Engineer: A tyrosine stands out on the helical face of this target, a helix-turn-helix DNA binding domain protein from unclassified Caudoviricetes. The sequence may be just one domain of it.

The target is: MEKYETIEALYKEKSDLNLKIIALEDKIARSADYAQNHIDLAELAGLYHQEFMIQYEIKAVLDAPKKNVFTKLFTRI

The starting design, a 76-residue minibinder, is: SPLERRLSRLIRQVAAALEELRRVRQRAARRREANGGGPMTPAERAAQREIDELRDRVKTLVGQMAAVKAILAALA

Structure prediction before any mutation:
Amino acid sequence: MEKYETIEALYKEKSDLNLKIIALEDKIARSADYAQNHIDLAELAGLYHQEFMIQYEIKAVLDAPKKNVFTKLFTRI
Amino acid sequence: SPLERRLSRLIRQVAAALEELRRVRQRAARRREANGGGPMTPAERAAQREIDELRDRVKTLVGQMAAVKAILAALA
Repeated sequence: MEKYETIEALYKEKSDLNLKIIALEDKIARSADYAQNHIDLAELAGLYHQEFMIQYEIKAVLDAPKKNVFTKLFTRI
Repeated sequence: SPLERRLSRLIRQVAAALEELRRVRQRAARRREANGGGPMTPAERAAQREIDELRDRVKTLVGQMAAVKAILAALA
């Protein structure tokens, strides 16, 4: 039950983030404002990092045994 | 400086890649609209692969740009 709700929340967060990424990508592509593009490119780099972290967490949740979530945090494999 | 020239090149490469991504997405959207929501055609699948490849290229270039900017900030 909790694992299902966690996965649903992560996929929702990823979906919301992808919409932000696409919008920012389009904004930069259309813009001739070089100074604003520097700011927007830095934000885009941060959003790509967030996307990677969410995807990594989804994989970790899907691959983990239900009862070993805490053990996984303290044990390297 | 060499790093500033590299940063300038990376910014231009990102801009070019983003513009290409925008154009490919527009073509893909027109193709999807013409298909009327039917099953994805081979041409639509190819367009999606091109979109995915361009996004991967943009991500790589943006990461390199961020790294060069961080080095330049540390040297200032």

How does the binder meet that tyrosine and its surroundings?

Analyst: Every structure and outcome here is computed, and none rests on a binding measurement. The tyrosine is target Tyr48, and Val58, Lys59 and Val62 of the binder's second helix gather around it. Farther along, binder Met65 lies against target Leu41. The binder's first helix contributes Ile11, Leu18, Arg22 and Arg25, which face a stretch from target Ile22 to His38 that includes the acidic pair Glu25 and Asp26. This design is the reference until a mutant outranks it.

Engineer: What does R22P do in the first helix?

Analyst: The modelled interaction gets weaker. Binder Arg22 rests on target Ala29, near the like charge of target Arg30, whereas proline only grazes target Asp26. Binder Leu21 settles against target Glu25, but that probably cannot offset the lost contact and proline's tendency to disturb a helix.

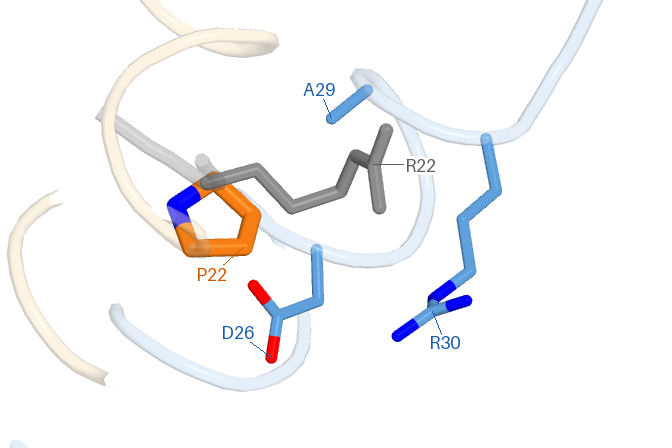
R22P is shown with the old side chain in gray, the new one in orange, and target Asp26, Ala29 and Arg30 in blue. The close-ups each come from a single predicted structure, whose polar contacts are dashed; a bond that most other predictions lack is treated as absent in the text.

Engineer: And V14R, earlier in that helix?

Analyst: It is far inferior by the score. Binder Val14 just brushes target Leu41, and with arginine there the binder cannot be placed reliably. A long, charged side chain presumably fits badly beside that leucine, though there are no dependable new contacts to confirm it.

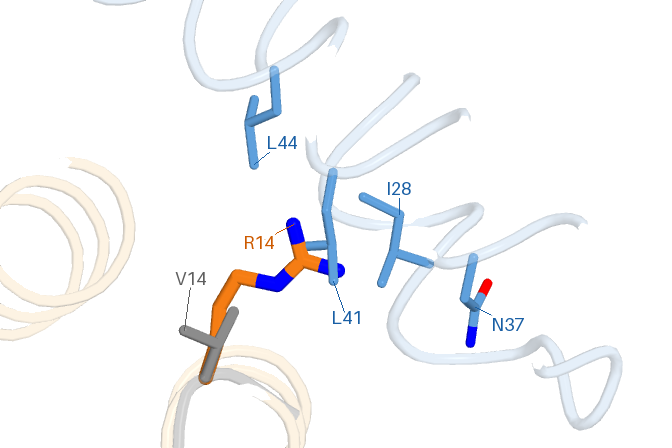
V14R is laid onto the earlier design's pose, with target Ile28, Asn37, Leu41 and Leu44.

Engineer: How does L18I compare?

Analyst: This mutant is inferior by the score. Both leucine and isoleucine at this first-helix position lie against target Glu25, Ile28 and Ala29, so the contacts do not explain the drop. Isoleucine branches next to the backbone, which may suit the helix or the local fit less well.

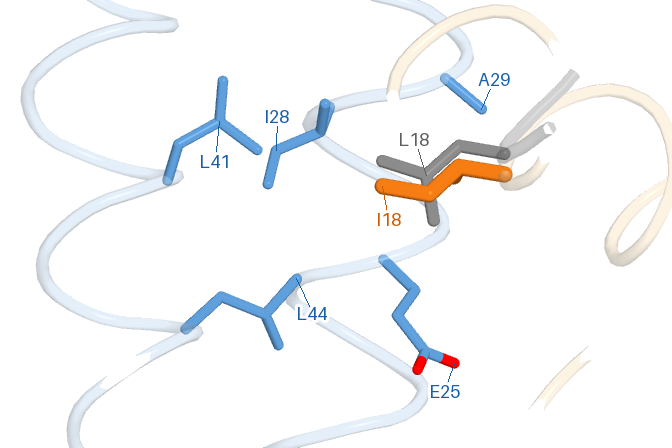
L18I appears with target Glu25, Ile28, Ala29, Leu41 and Leu44.

Engineer: What happens with R25Y?

Analyst: The modelled interaction gets much weaker. Binder Arg25, in the first helix, leans on target Ile22 and forms a salt bridge with target Glu25. The tyrosine mutant has no trustworthy docked arrangement. My inference is that a rigid, neutral ring cannot replace a flexible positive side chain at this acidic patch.

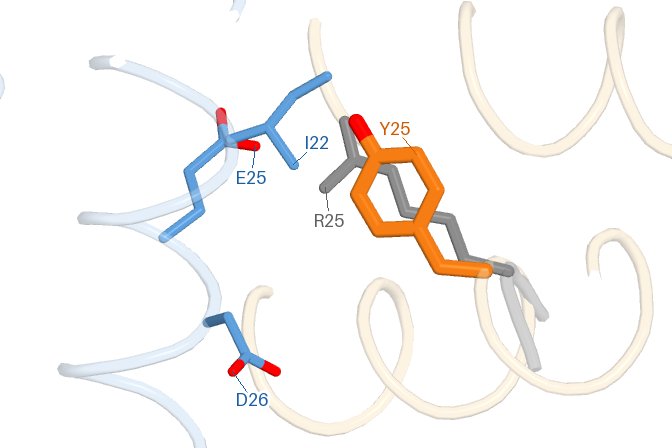
R25Y is drawn beside target Ile22, Glu25 and Asp26.

Engineer: In the second helix, what about K59I?

Analyst: By the score, it is about level with the reference. Binder Lys59 lies along target Tyr48 and pairs with target Glu51. Isoleucine keeps the ring contact but gives up the salt bridge, and binder Arg55 loses its hydrogen bond to target Asn18. The nonpolar contact may be the more useful part of the lysine.

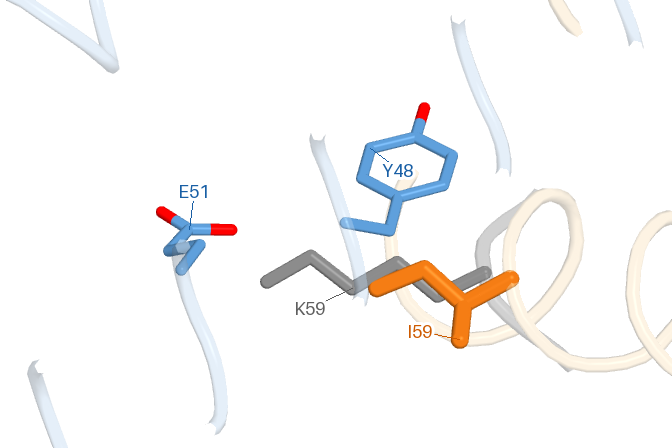
K59I is shown with target Tyr48 and Glu51.

Engineer: R55E reverses a charge one turn away. How does it fare?

Analyst: The modelled interaction hardly changes. Binder Arg55 has a hydrogen bond to target Asn18 and a salt bridge to target Glu25, while glutamate makes no lasting contact. The contacts alone would suggest a cost. Perhaps these polar links gain little over contact with water.

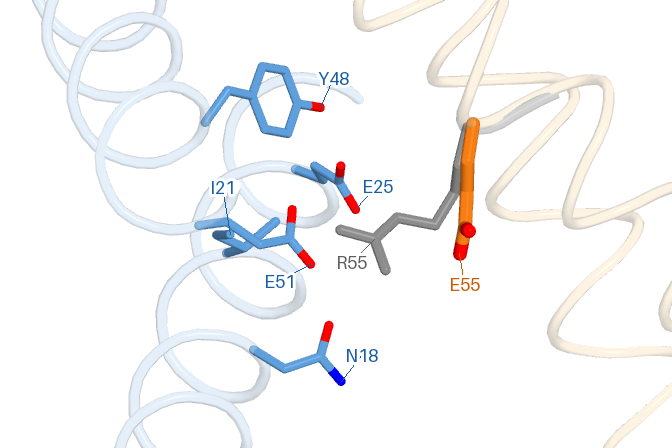
R55E appears with target Asn18, Ile21, Glu25, Tyr48 and Glu51.

Engineer: What does L18V give?

Analyst: A weaker modelled interaction. Valine still reaches target Ile28 and Ala29 but loses the contact that binder Leu18 makes with target Glu25. Since isoleucine keeps that contact and also falls behind, reach is unlikely to be the whole reason. The two replacements share branching next to the backbone, a plausible common cause.

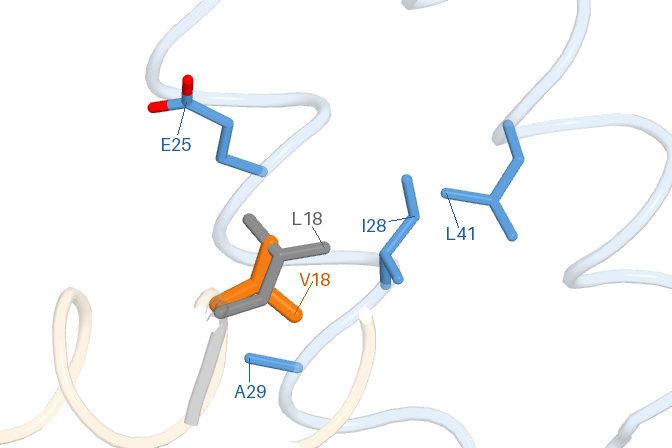
L18V is drawn with target Glu25, Ile28, Ala29 and Leu41.

Engineer: And V58Y, facing the target's tyrosine?

Analyst: By the score, that mutant is inferior by a wide margin. Binder Val58 sits against target Tyr48, and after the swap the prediction finds no convincing way to dock. The likely problem is bulk, with a large ring crowding a space that suits valine.

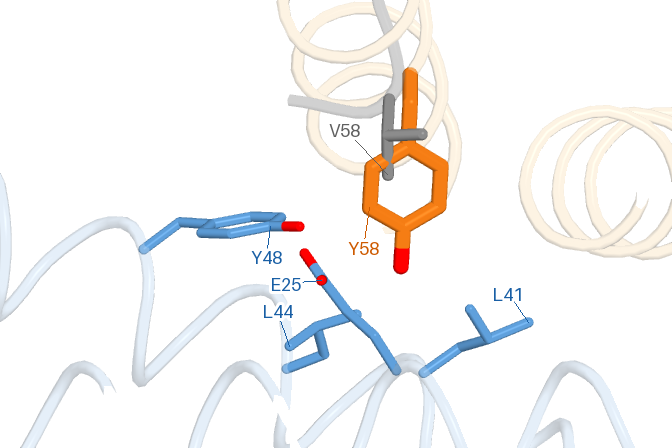
V58Y is shown among target Glu25, Leu41, Leu44 and Tyr48.

Engineer: How does E19R in the first helix turn out?

Analyst: The modelled interaction gets stronger, and this mutant becomes the reference. Binder Glu19 scarcely reaches target Ala29, whereas arginine lies against it, and binder Arg22 gains contact with target Arg30. The added packing may help, as may removing a negative charge from a helix that faces target Glu25 and Asp26. This swap does not separate the two effects.

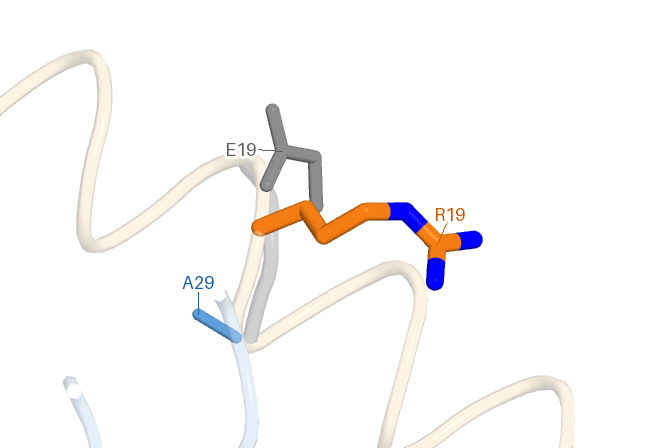
E19R appears beside target Ala29.

Engineer: With Arg19 carried forward in the binder, what does R22E do?

Analyst: It is inferior to the new reference by the score. There, binder Arg22 contacts target Asp26, Ala29 and Arg30, making a salt bridge with the aspartate despite the neighboring like charge. Glutamate keeps the contacts with target Ala29 and Arg30 and bridges to Arg30 instead. The trade suggests that matching the acidic patch matters more than pairing with one nearby arginine.

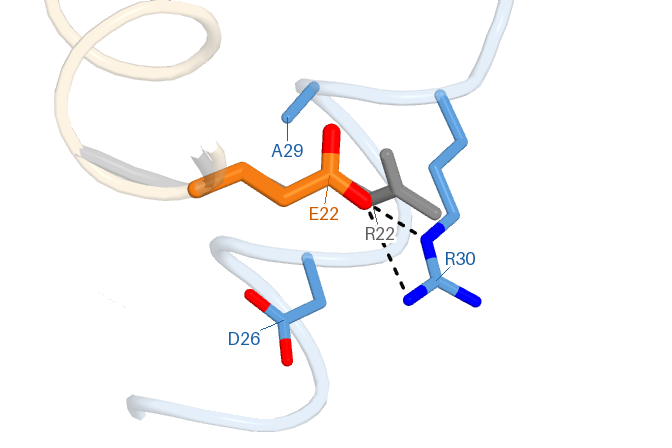
R22E is drawn with target Asp26, Ala29 and Arg30.

Engineer: What about A66M in the second helix?

Analyst: It roughly ties with the reference, so it is not kept. Binder Ala66 has no persistent partner, and methionine extends to target Ala45. The extra nonpolar contact brings no evident benefit, possibly because holding a flexible side chain in place has its own cost.

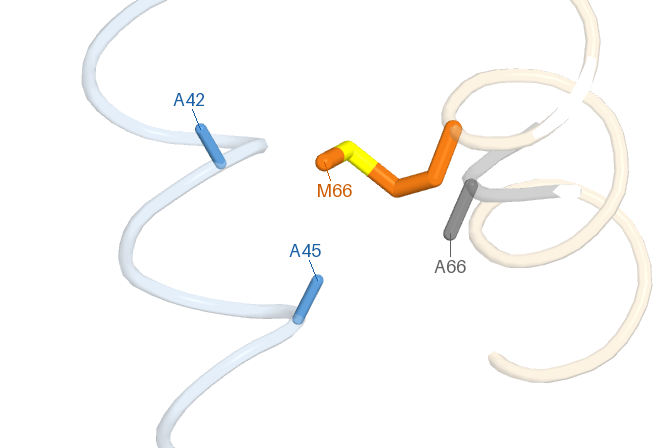
A66M is shown with target Ala42 and Ala45.

Engineer: And L21N in the first?

Analyst: That swap weakens the modelled interaction. Binder Leu21 only skims target Glu25, and asparagine holds no contact, but other positions shift. Binder Arg25 moves its salt bridge from target Glu25 to Asp26, binder Leu18 comes off target Ala29, and binder Arg55 loses its hydrogen bond to target Asn18. The leucine may support the helix and position its neighbors.

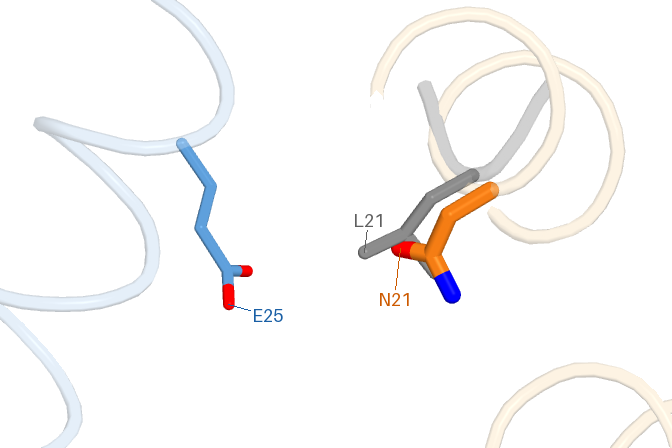
L21N appears near target Glu25.

Engineer: Does E33A change anything?

Analyst: Very little by the score. Neither glutamate nor alanine at this position late in the binder's first helix engages the target consistently, which fits the outcome. The reference stands.

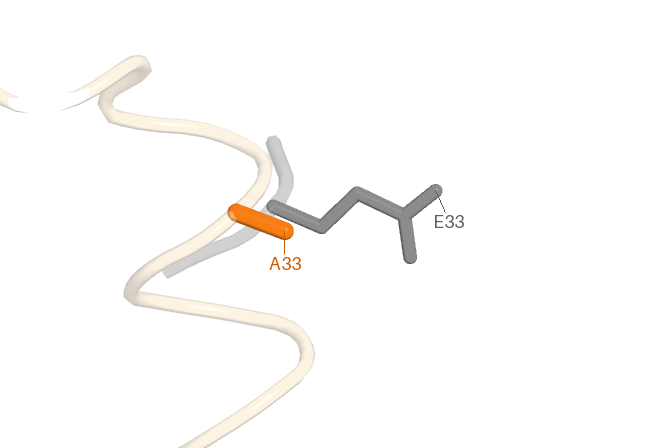
E33A is shown with no target residue close enough to draw.

Engineer: What is the effect of Q13E?

Analyst: The modelled interaction stays about the same. Binder Gln13, also in the first helix, has no regular contact with the target, and neither does glutamate. An added negative charge seems tolerable away from the interface.

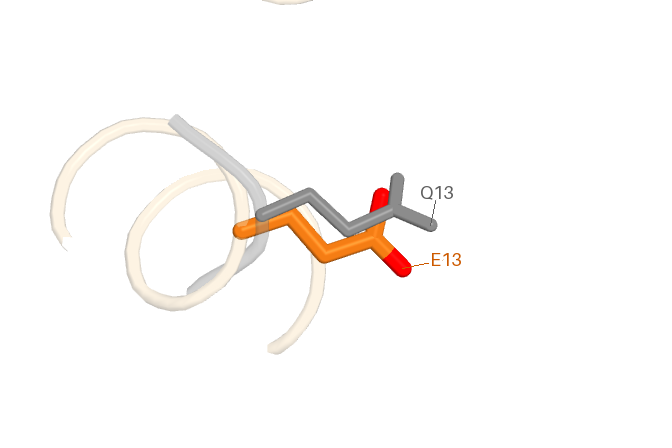
Q13E appears alone, as no target residue lies within drawing range.

Engineer: How does the neighboring swap V14L do?

Analyst: It is comparable by the score. In the current reference, binder Val14 rests against target Leu41, and leucine does likewise. A somewhat larger nonpolar group is thus accommodated without gain, which suggests that arginine's trouble here comes from its charge or its greater length.

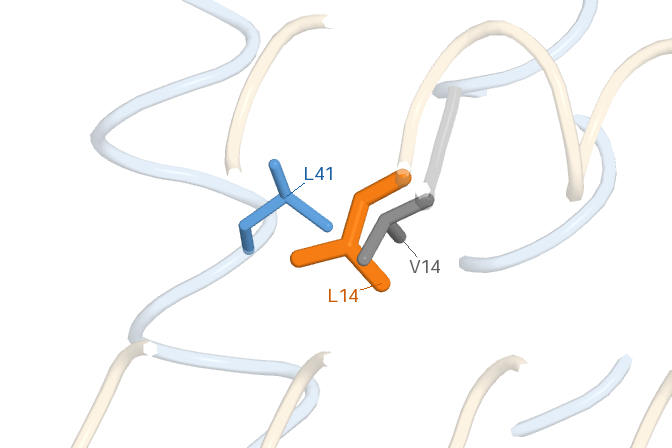
V14L is drawn beside target Leu41.

Engineer: And K59R?

Analyst: The modelled interaction is essentially unchanged. Like binder Lys59, arginine contacts target Tyr48 and forms a salt bridge with target Glu51, while binder Arg55 loses the bridge to Glu51 that it has in the reference. Lysine stays. All three side chains seen at this position offer a hydrocarbon surface to the ring, which may be why they perform alike.

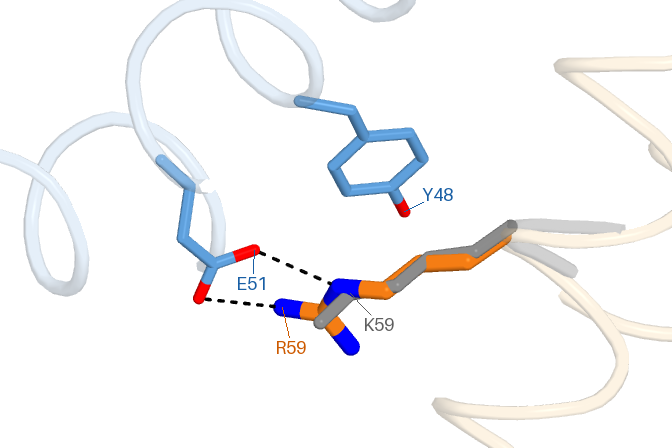
K59R appears with target Tyr48 and Glu51.

Engineer: What comes of V14A?

Analyst: This mutant is superior by the score, so the reference now carries V14A/E19R. Alanine keeps valine's contact with target Leu41. Hydrogen bonds appear from binder Ser8 to target Tyr34 and from binder Lys69 to target His38, while the one from binder Arg55 to target Asn18 disappears. A small, helix-favoring residue may let this end of the binder settle more closely than valine or leucine allows.

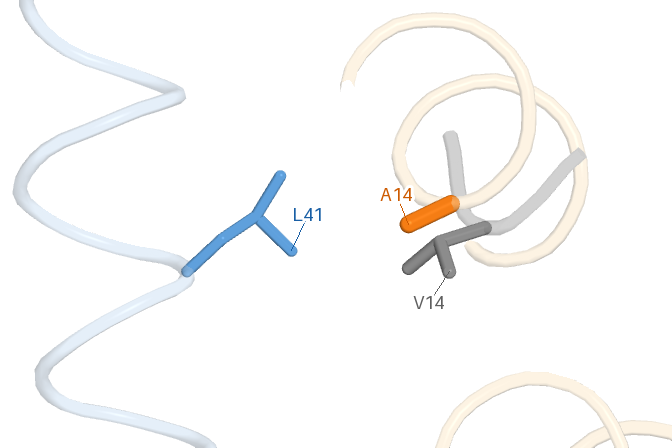
V14A is shown next to target Leu41.

Engineer: On that background, how does K69N compare?

Analyst: The two are about even by the score. Asparagine takes over the hydrogen bond that binder Lys69 makes from the second helix to target His38, and binder Val62 picks up contact with target Leu41. A positive charge appears unnecessary here, but the swap is not adopted.

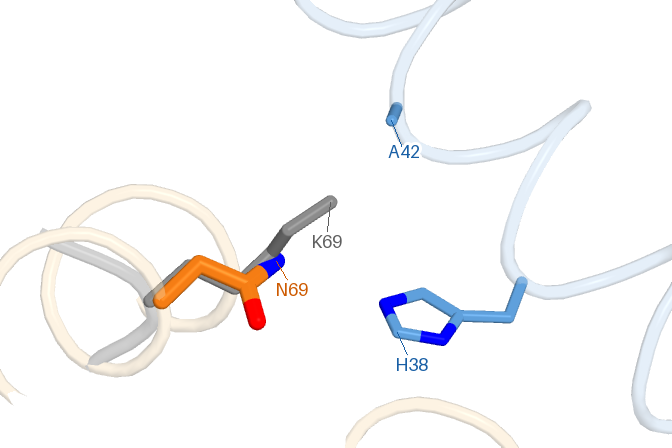
K69N is drawn with target His38 and Ala42.

Engineer: What about R19Y?

Analyst: The modelled interaction holds about steady, and binder Arg19 stays. Arginine lies against target Ala29, while tyrosine makes only glancing contact. Since a neutral residue with less contact does about as well, the benefit of E19R may come mainly from removing glutamate.

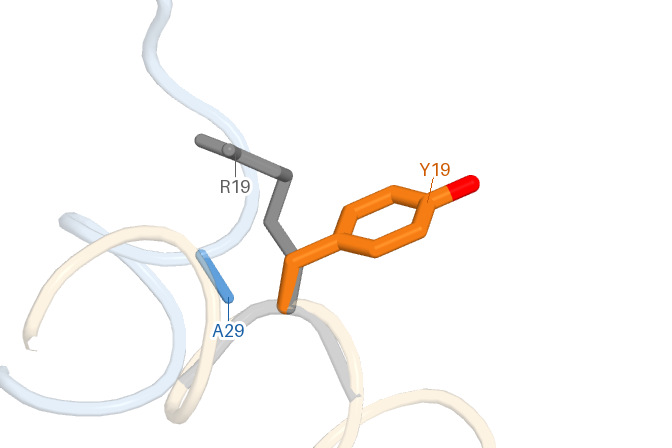
R19Y appears beside target Ala29.

Engineer: Which design ranks highest overall?

Analyst: The V14A/E19R mutant, which is far superior to the start by the score and has a confidently predicted interface.

Its sequence is: SPLERRLSRLIRQAAAALRELRRVRQRAARRREANGGGPMTPAERAAQREIDELRDRVKTLVGQMAAVKAILAALA

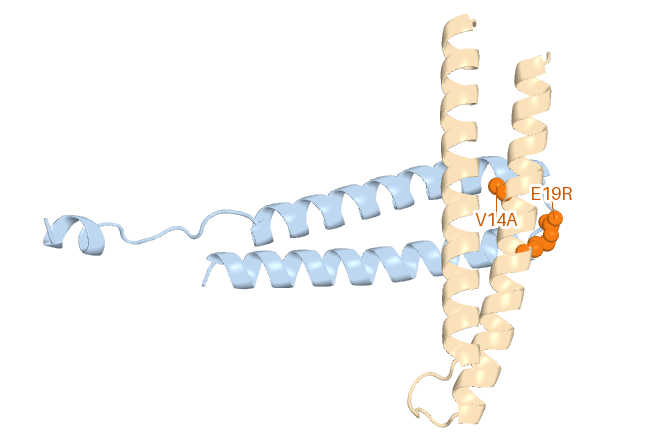
The whole complex shows the target in pale blue and the binder in pale orange, with the side chains changed by V14A/E19R as orange spheres.

Engineer: So what does this target want from a binder?

Analyst: The predictions favor two helices presenting a closely fitted nonpolar surface. On the first, binder Ile11 meets target Tyr34, His38 and Leu41, a small Ala14 sits against target Leu41, and binder Leu18 covers target Glu25, Ile28 and Ala29, apparently supported by binder Leu21. On the second, binder Val58, Lys59 and Val62 surround target Tyr48, with binder Met65 on target Leu41.

They also favor arginine at binder positions 22 and 25, opposite target Asp26 and Glu25 respectively, and arginine or tyrosine at binder position 19. Binder Ser8 and Lys69 add hydrogen bonds to target Tyr34 and His38. Positive charge looks optional at binder positions 55, 59 and 69, at least when they are changed singly.

The binder choices they disfavor most are arginine at 14 and tyrosine at 25 or 58. They also argue against isoleucine or valine at 18, glutamate at 19 or 22, asparagine at 21 and proline at 22.